Q: The target is a GIY-YIG domain-containing protein from Snodgrassella: MVVVLSASILAALPSLPQADAGWAVYLLYCKNDAFYCGITNRPAQRWQAHCSGNGARYTRMYPPLQMRLVCVGITKAAAARCEYRLKRLKAADKAVLWQLLGDFLPNS

The starting minibinder is: MTKAERDSKEALKLYKEIIKLIEEIQELLEADAESKKNKKEVMKLLKKIAKKLKKIKKLGYDVPVINMLYRNVPVMAKLVQ

Here is the predicted structure of the unmutated complex.
């Protein structure tokens, strides 16, 4: 029983923030106990869109319970690459990553 | 070179070193997670990781991925105690 970041998680880790870059990668924990991964340059607005059913078809079917940011301040291209790698993680790896991330608190 | 460029290069160097240290820990635990010698080495590597993460934060990279790695340090330390 090892709670260690797997090789797959390590390979999916995002870039460090860059000057003049404003994109974030996020995870949502949804009502079906699954994770949705996305990117945005406006996390608070994206969270509200998902909560109101205007974010994606998936999160309309399985409403989100919480959002956690994986990274911030990167280029759109870097965010897209990270999102691609995160989407390919096994559910167990996404759960480990989720447990280590902090809640997104848009208005606090 | 500017301060921001120096800090970015140093942060990236530290980040890569941290990933290598985590891989070393995984190798030790994979070889023999119950070995007292291996547990001692893992604790040593975790202390190095924590120091490097604090330094990255001081360079201005107090960001989600760095905080996630920092939260993982005590989790791993508990596994080898």

A: Every structure and effect here comes from a computed model of the interface, not from measurement.

Q: What does V65→P, in the binder's third helix, do?

A: V65 rests on target P14 and shares a backbone hydrogen bond with target V70. With proline, predicted affinity falls sharply, and the binder cannot be placed reliably. Proline has no amide hydrogen and restricts the main chain, so it probably disrupts that backbone pairing.

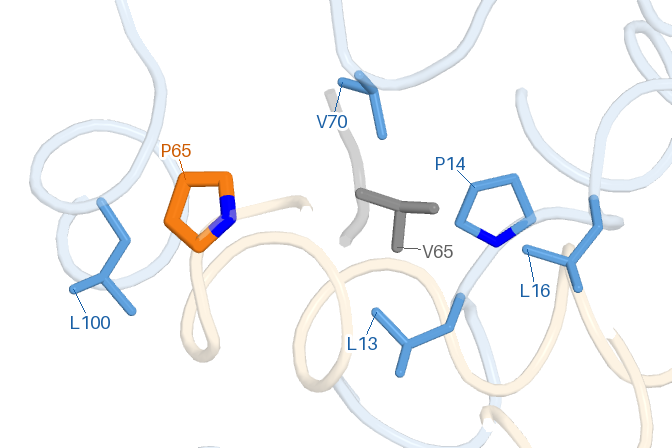
V65→P laid onto the parent's pose near target P14 and V70, with the old side chain gray, the new one orange and target residues blue. Dashes in these pictures mark polar contacts in a single prediction; a bond that most other predictions lack is treated as absent in the text.

Q: And I22→F, in the first helix?

A: I22 lies against target L10. The variant scores far above the starting design and becomes the parent for the next substitution. F22 reaches both L5 and L10 of the target, suggesting that the ring fills this hydrophobic patch better. Elsewhere, binder I19 meets target L13 and binder N72 bonds to the target's V3 backbone, while some contacts go, including binder Q26's hydrogen bond to target L5.

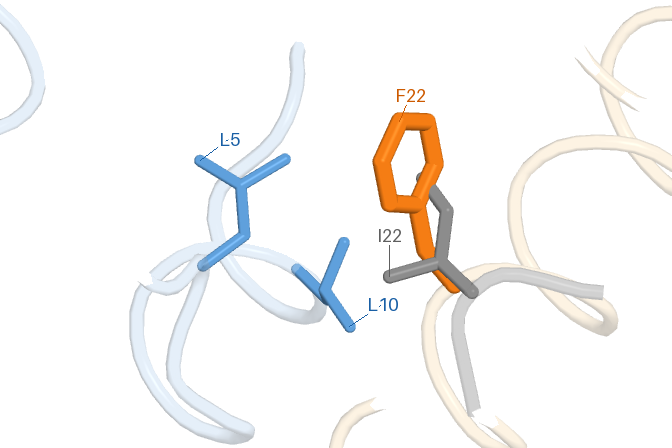
I22→F with target L5 and L10.

Q: How does the binder's L69→F fare?

A: This third-helix leucine only grazes target L5 and L13. The variant underperforms the parent in silico. F69 does settle against both leucines, and binder M68 gains target L13, so the contacts don't explain the loss.

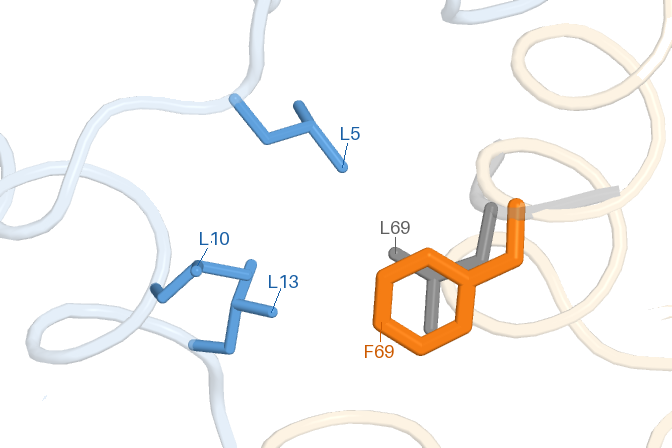
Binder L69→F with target L5, L10 and L13.

Q: What about E23→Y together with M68→V?

A: E23, in the first helix, touches target L10, and M68, in the third, nestles against target L97, L100 and L101. The pair is predicted to be very damaging. Y23 adds target A7 and V68 adds target L5, but binder F22 loses target L5, and the new contacts of binder I19 and N72 disappear. The interface may shift unfavorably, though neither substitution can be blamed alone.

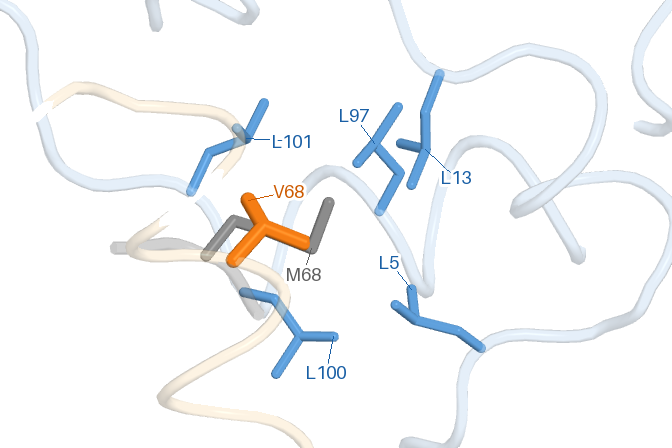
M68→V with target L5, L97, L100 and L101.

Q: The next round pairs V63→L with L79→V. What happens?

A: V63, in the loop before the third helix, contacts target P17, while L79, near the binder's end, brushes target V4. This variant scores far below the parent. L63 keeps its contact and V79 skims target M1 and V2, but binder Y61 loses target L16 and P17, and binder I19 loses target L13. The longer loop residue may displace Y61, although its effect isn't isolated.

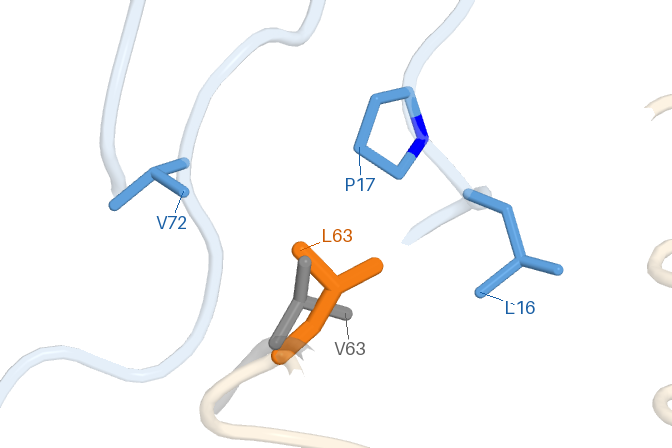
V63→L with target L16, P17 and V72.

Q: What comes of Y15→F?

A: Y15, in the first helix, leans on target L16 and hydrogen-bonds to the target's P14 backbone. Removing its hydroxyl is predicted to destabilize the complex greatly. F15 still meets L16, but the bond is gone, as is binder I19's contact with target L13. The hydroxyl probably anchors the helix to this target loop.

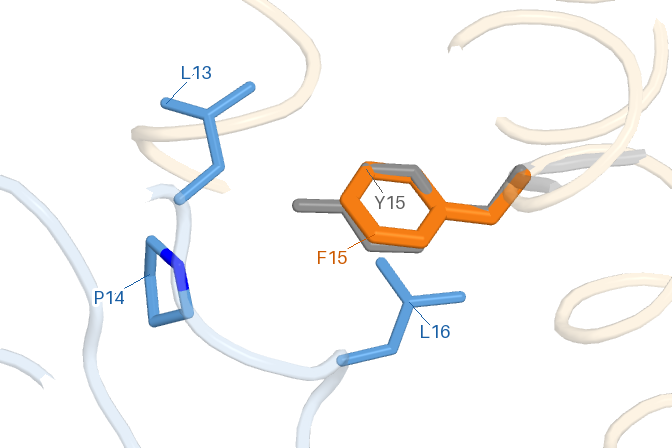
Y15→F with target L13, P14 and L16.

Q: And F22→K with Q26→G?

A: F22 covers target L5 and L10, and Q26, a helical turn along, touches target S6. Predicted affinity falls steeply, and no dependable pose emerges. Lysine would put a charge among leucines and glycine could loosen the helix, so either or both may be responsible.

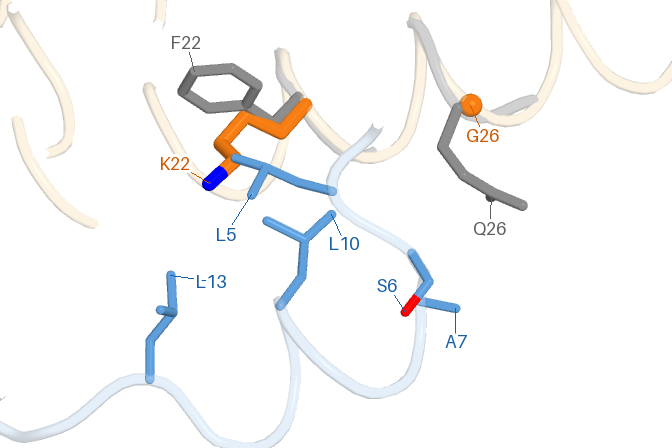
F22→K and Q26→G laid onto the parent's pose near target L5, S6 and L10.

Q: How about A11→L?

A: A11, in the first helix, has only glancing contact with target L16. The leucine variant heavily underperforms in silico, and its position on the target is uncertain. There may be little room for a larger side chain here.

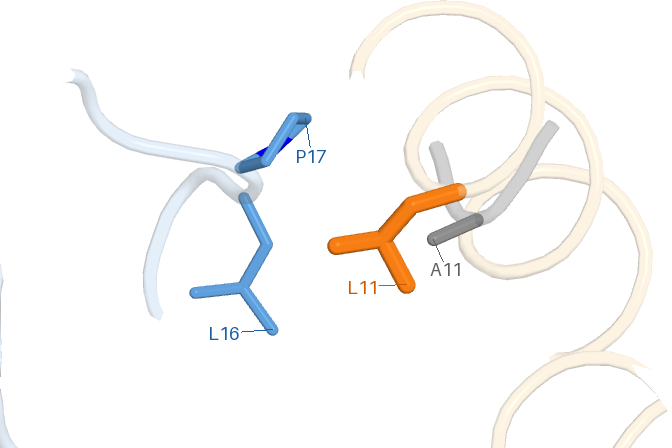
A11→L with target L16 and P17.

Q: What do Y61→R and V63→A do in the binder's loop?

A: Both parent residues sit against target P17, and Y61 also covers target L16. The pair scores far below the parent, with no trustworthy pose. Trading a ring for a charge while shortening its neighbor plausibly strips the nonpolar cover from this target loop.

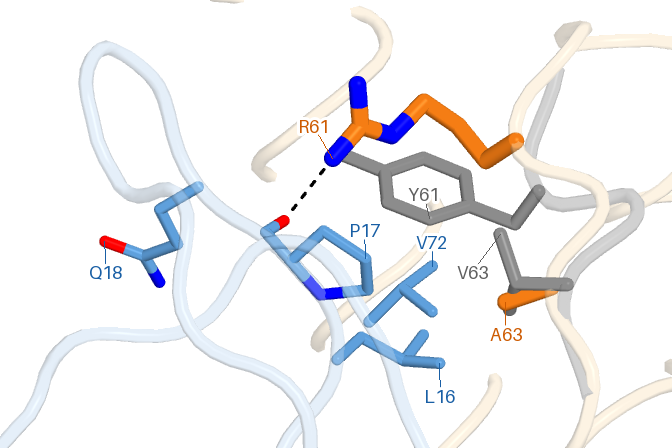
Y61→R and V63→A with target L16, P17 and V72.

Q: What if V63→L comes with N72→W?

A: V63 touches target P17. N72, in the third helix, contacts target L5 and L100 and bonds to the target's V3 backbone. The combination is predicted to be strongly destabilizing. Both new residues keep those contacts, yet binder I19, Y61 and M76 lose target L13, L16 and V4, respectively. The added bulk may wedge the surfaces apart.

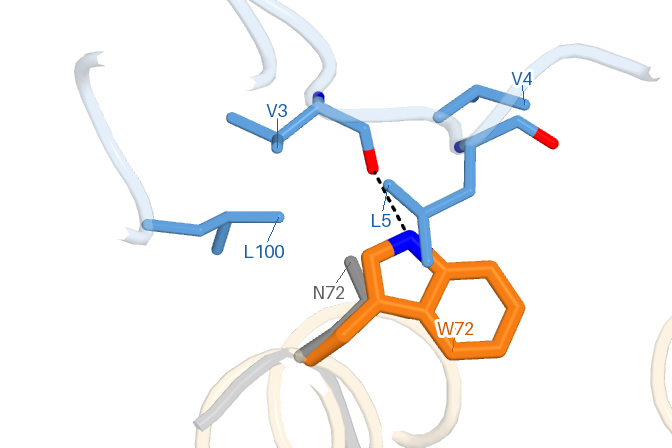
N72→W with target V3, V4, L5 and L100.

Q: And I19→R alone?

A: I19, in the first helix, rests against target L13. Predicted affinity falls a long way, even though R19 hydrogen-bonds to the target backbone at L10 and L13. Those bonds probably cannot repay the lost hydrophobic packing and the cost of taking a charge out of water.

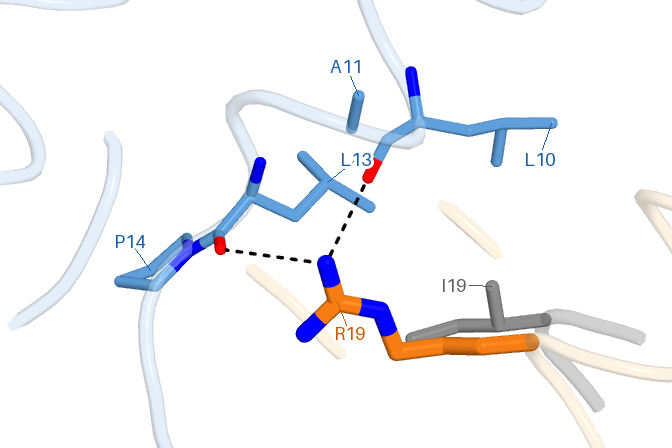
I19→R with target L10 and L13.

Q: What is the result of Q26→N with M76→T?

A: Q26 contacts target S6, and M76, in the third helix, contacts target V4. This pair outperforms the parent in silico and is carried forward alongside F22. N26 lies against target V3 and hydrogen-bonds to the target's L5 backbone, while T76 only skims V4. The shorter amide may suit that backbone better, but the credit can't be divided.

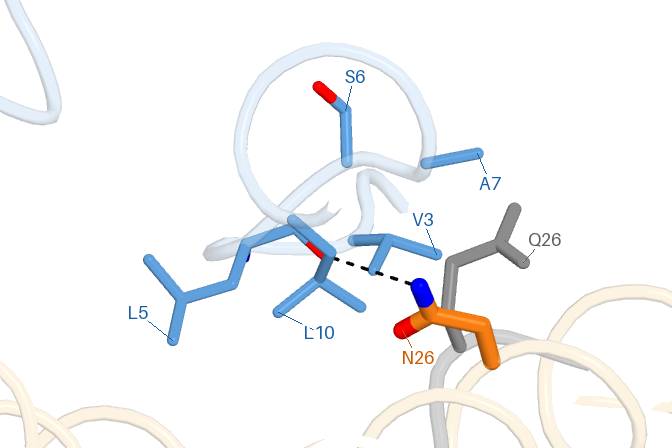
Q26→N with target V3, L5 and S6.

Q: How do F22→Y and E30→D fare on that parent?

A: F22 spans target L5 and L10, while E30, late in the first helix, just reaches target V3. The variant scores far lower and has no well-defined placement. A hydroxyl could be costly among those leucines, though aspartate, which favors helices less than glutamate, may contribute.

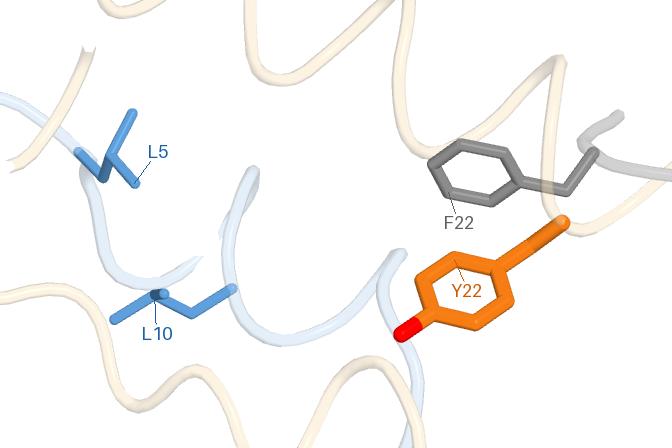
F22→Y with target L5 and L10.

Q: What about M68→H with L79→W?

A: M68 sits among target L97, L100 and L101, and L79 lightly touches target M1 and V4. Together the substitutions are predicted to be severely damaging, leaving the pose unresolved. Histidine may be too polar and rigid for the leucine cluster, or tryptophan too bulky for its site.

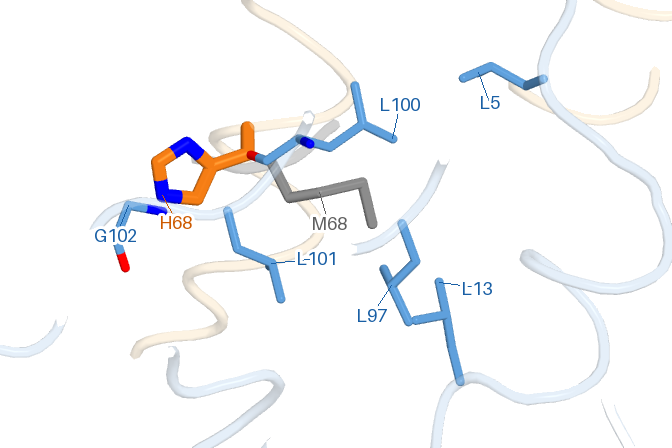
M68→H with target L97, L100 and L101.

Q: And E30→D with M68→E?

A: E30 grazes target V3, and M68 fills that same cluster. Predicted affinity falls far below the parent's, with no reliable model of the contacts. Burying a carboxylate among leucines is a likely cause, but E30→D is never tested alone.

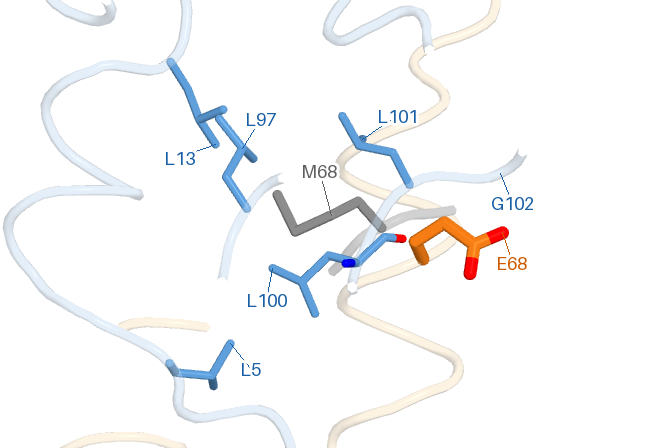
M68→E with target L97, L100 and L101.

Q: What happens with A33→I and V65→L?

A: A33, in the loop after the first helix, touches target M1. V65 meets target P14 and pairs with the target's V70 backbone. The variant underperforms by a wide margin in silico and cannot be positioned with confidence. Leucine can still make a backbone bond, so crowding at either site seems a likelier explanation.

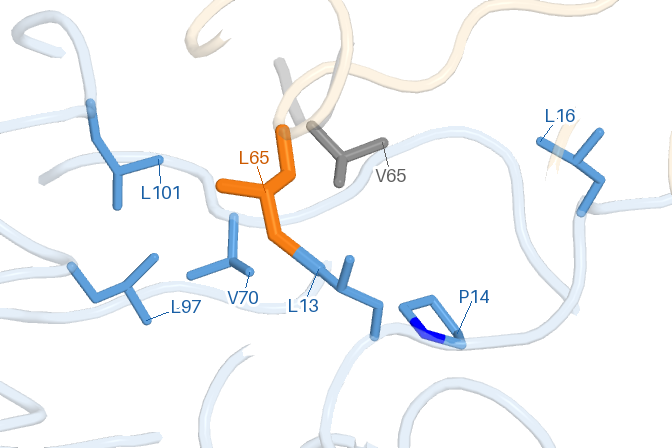
V65→L with target P14, L16 and V70.

Q: How does the round with Y70→Q and N72→A go?

A: In the binder's third helix, Y70 has no consistent target contact, while N72 touches target L5 and L100. Predicted affinity rises, and this becomes the parent. Q70 likewise has no steady partner, and A72 keeps only L5. Alanine may help by favoring the helix and removing a polar group from beside the leucines, but the contacts don't establish which substitution matters.

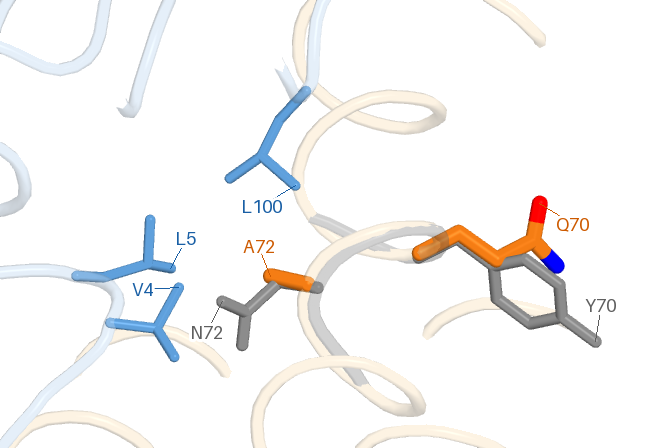
N72→A and Y70→Q with target V4, L5 and L100.

Q: What about A11→L combined with E30→Y?

A: A11 brushes target L16, and E30 brushes target V2 and V3. The pair scores below the parent. L11 now meets target P17 and Y30 lies against both valines, but binder V63 loses target P17 and binder I66 loses target L16. Despite gains elsewhere, L11 may crowd these neighbors, which would fit its earlier result alone.

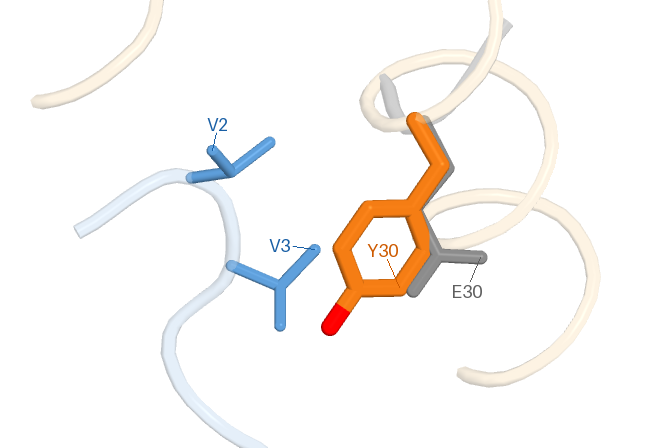
E30→Y with target V2 and V3.

Q: Which design ranks highest overall?

A: The one carrying I22→F, Q26→N, Y70→Q, N72→A and M76→T. It scores far above the start and has a confidently predicted interface. Its sequence is: MTKAERDSKEALKLYKEIIKLFEEINELLEADAESKKNKKEVMKLLKKIAKKLKKIKKLGYDVPVINMLQRAVPVTAKLVQ

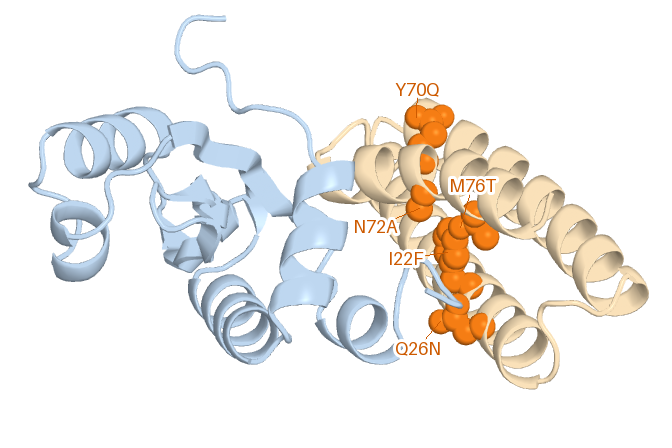
The final complex, with the target pale blue, the binder pale orange and side chains that differ from the start as orange spheres.

Q: So what does this target want from a binder?

A: The predictions favor closely fitted nonpolar side chains, anchored by hydrogen bonds to the target's backbone. In the binder's first helix, that means phenylalanine at 22 for target L5 and L10, isoleucine at 19 for target L13, and tyrosine at 15 to bond to target P14. Asparagine at 26, favored as part of a pair, bonds to target L5.

Further along, binder Y61, V63 and I66 cover the target's L16 and P17 stretch, while binder P64 and V65 meet the target strand around V70, with V65 supplying a backbone bond. Flexible, nonpolar M68 suits target L97, L100 and L101, binder R71 bonds to the L100 backbone, and a small residue at 72 fits beside target L5.

The predictions disfavor proline at binder position 65, losing the hydroxyl at 15, and variants with charged or more polar groups at 19, 22 or 68. Variants with extra bulk at 11, 63, 65, 69 or 72 also score lower, though several of these lessons rest on paired substitutions. Added contacts alone do not ensure higher predicted affinity, particularly when they displace existing ones.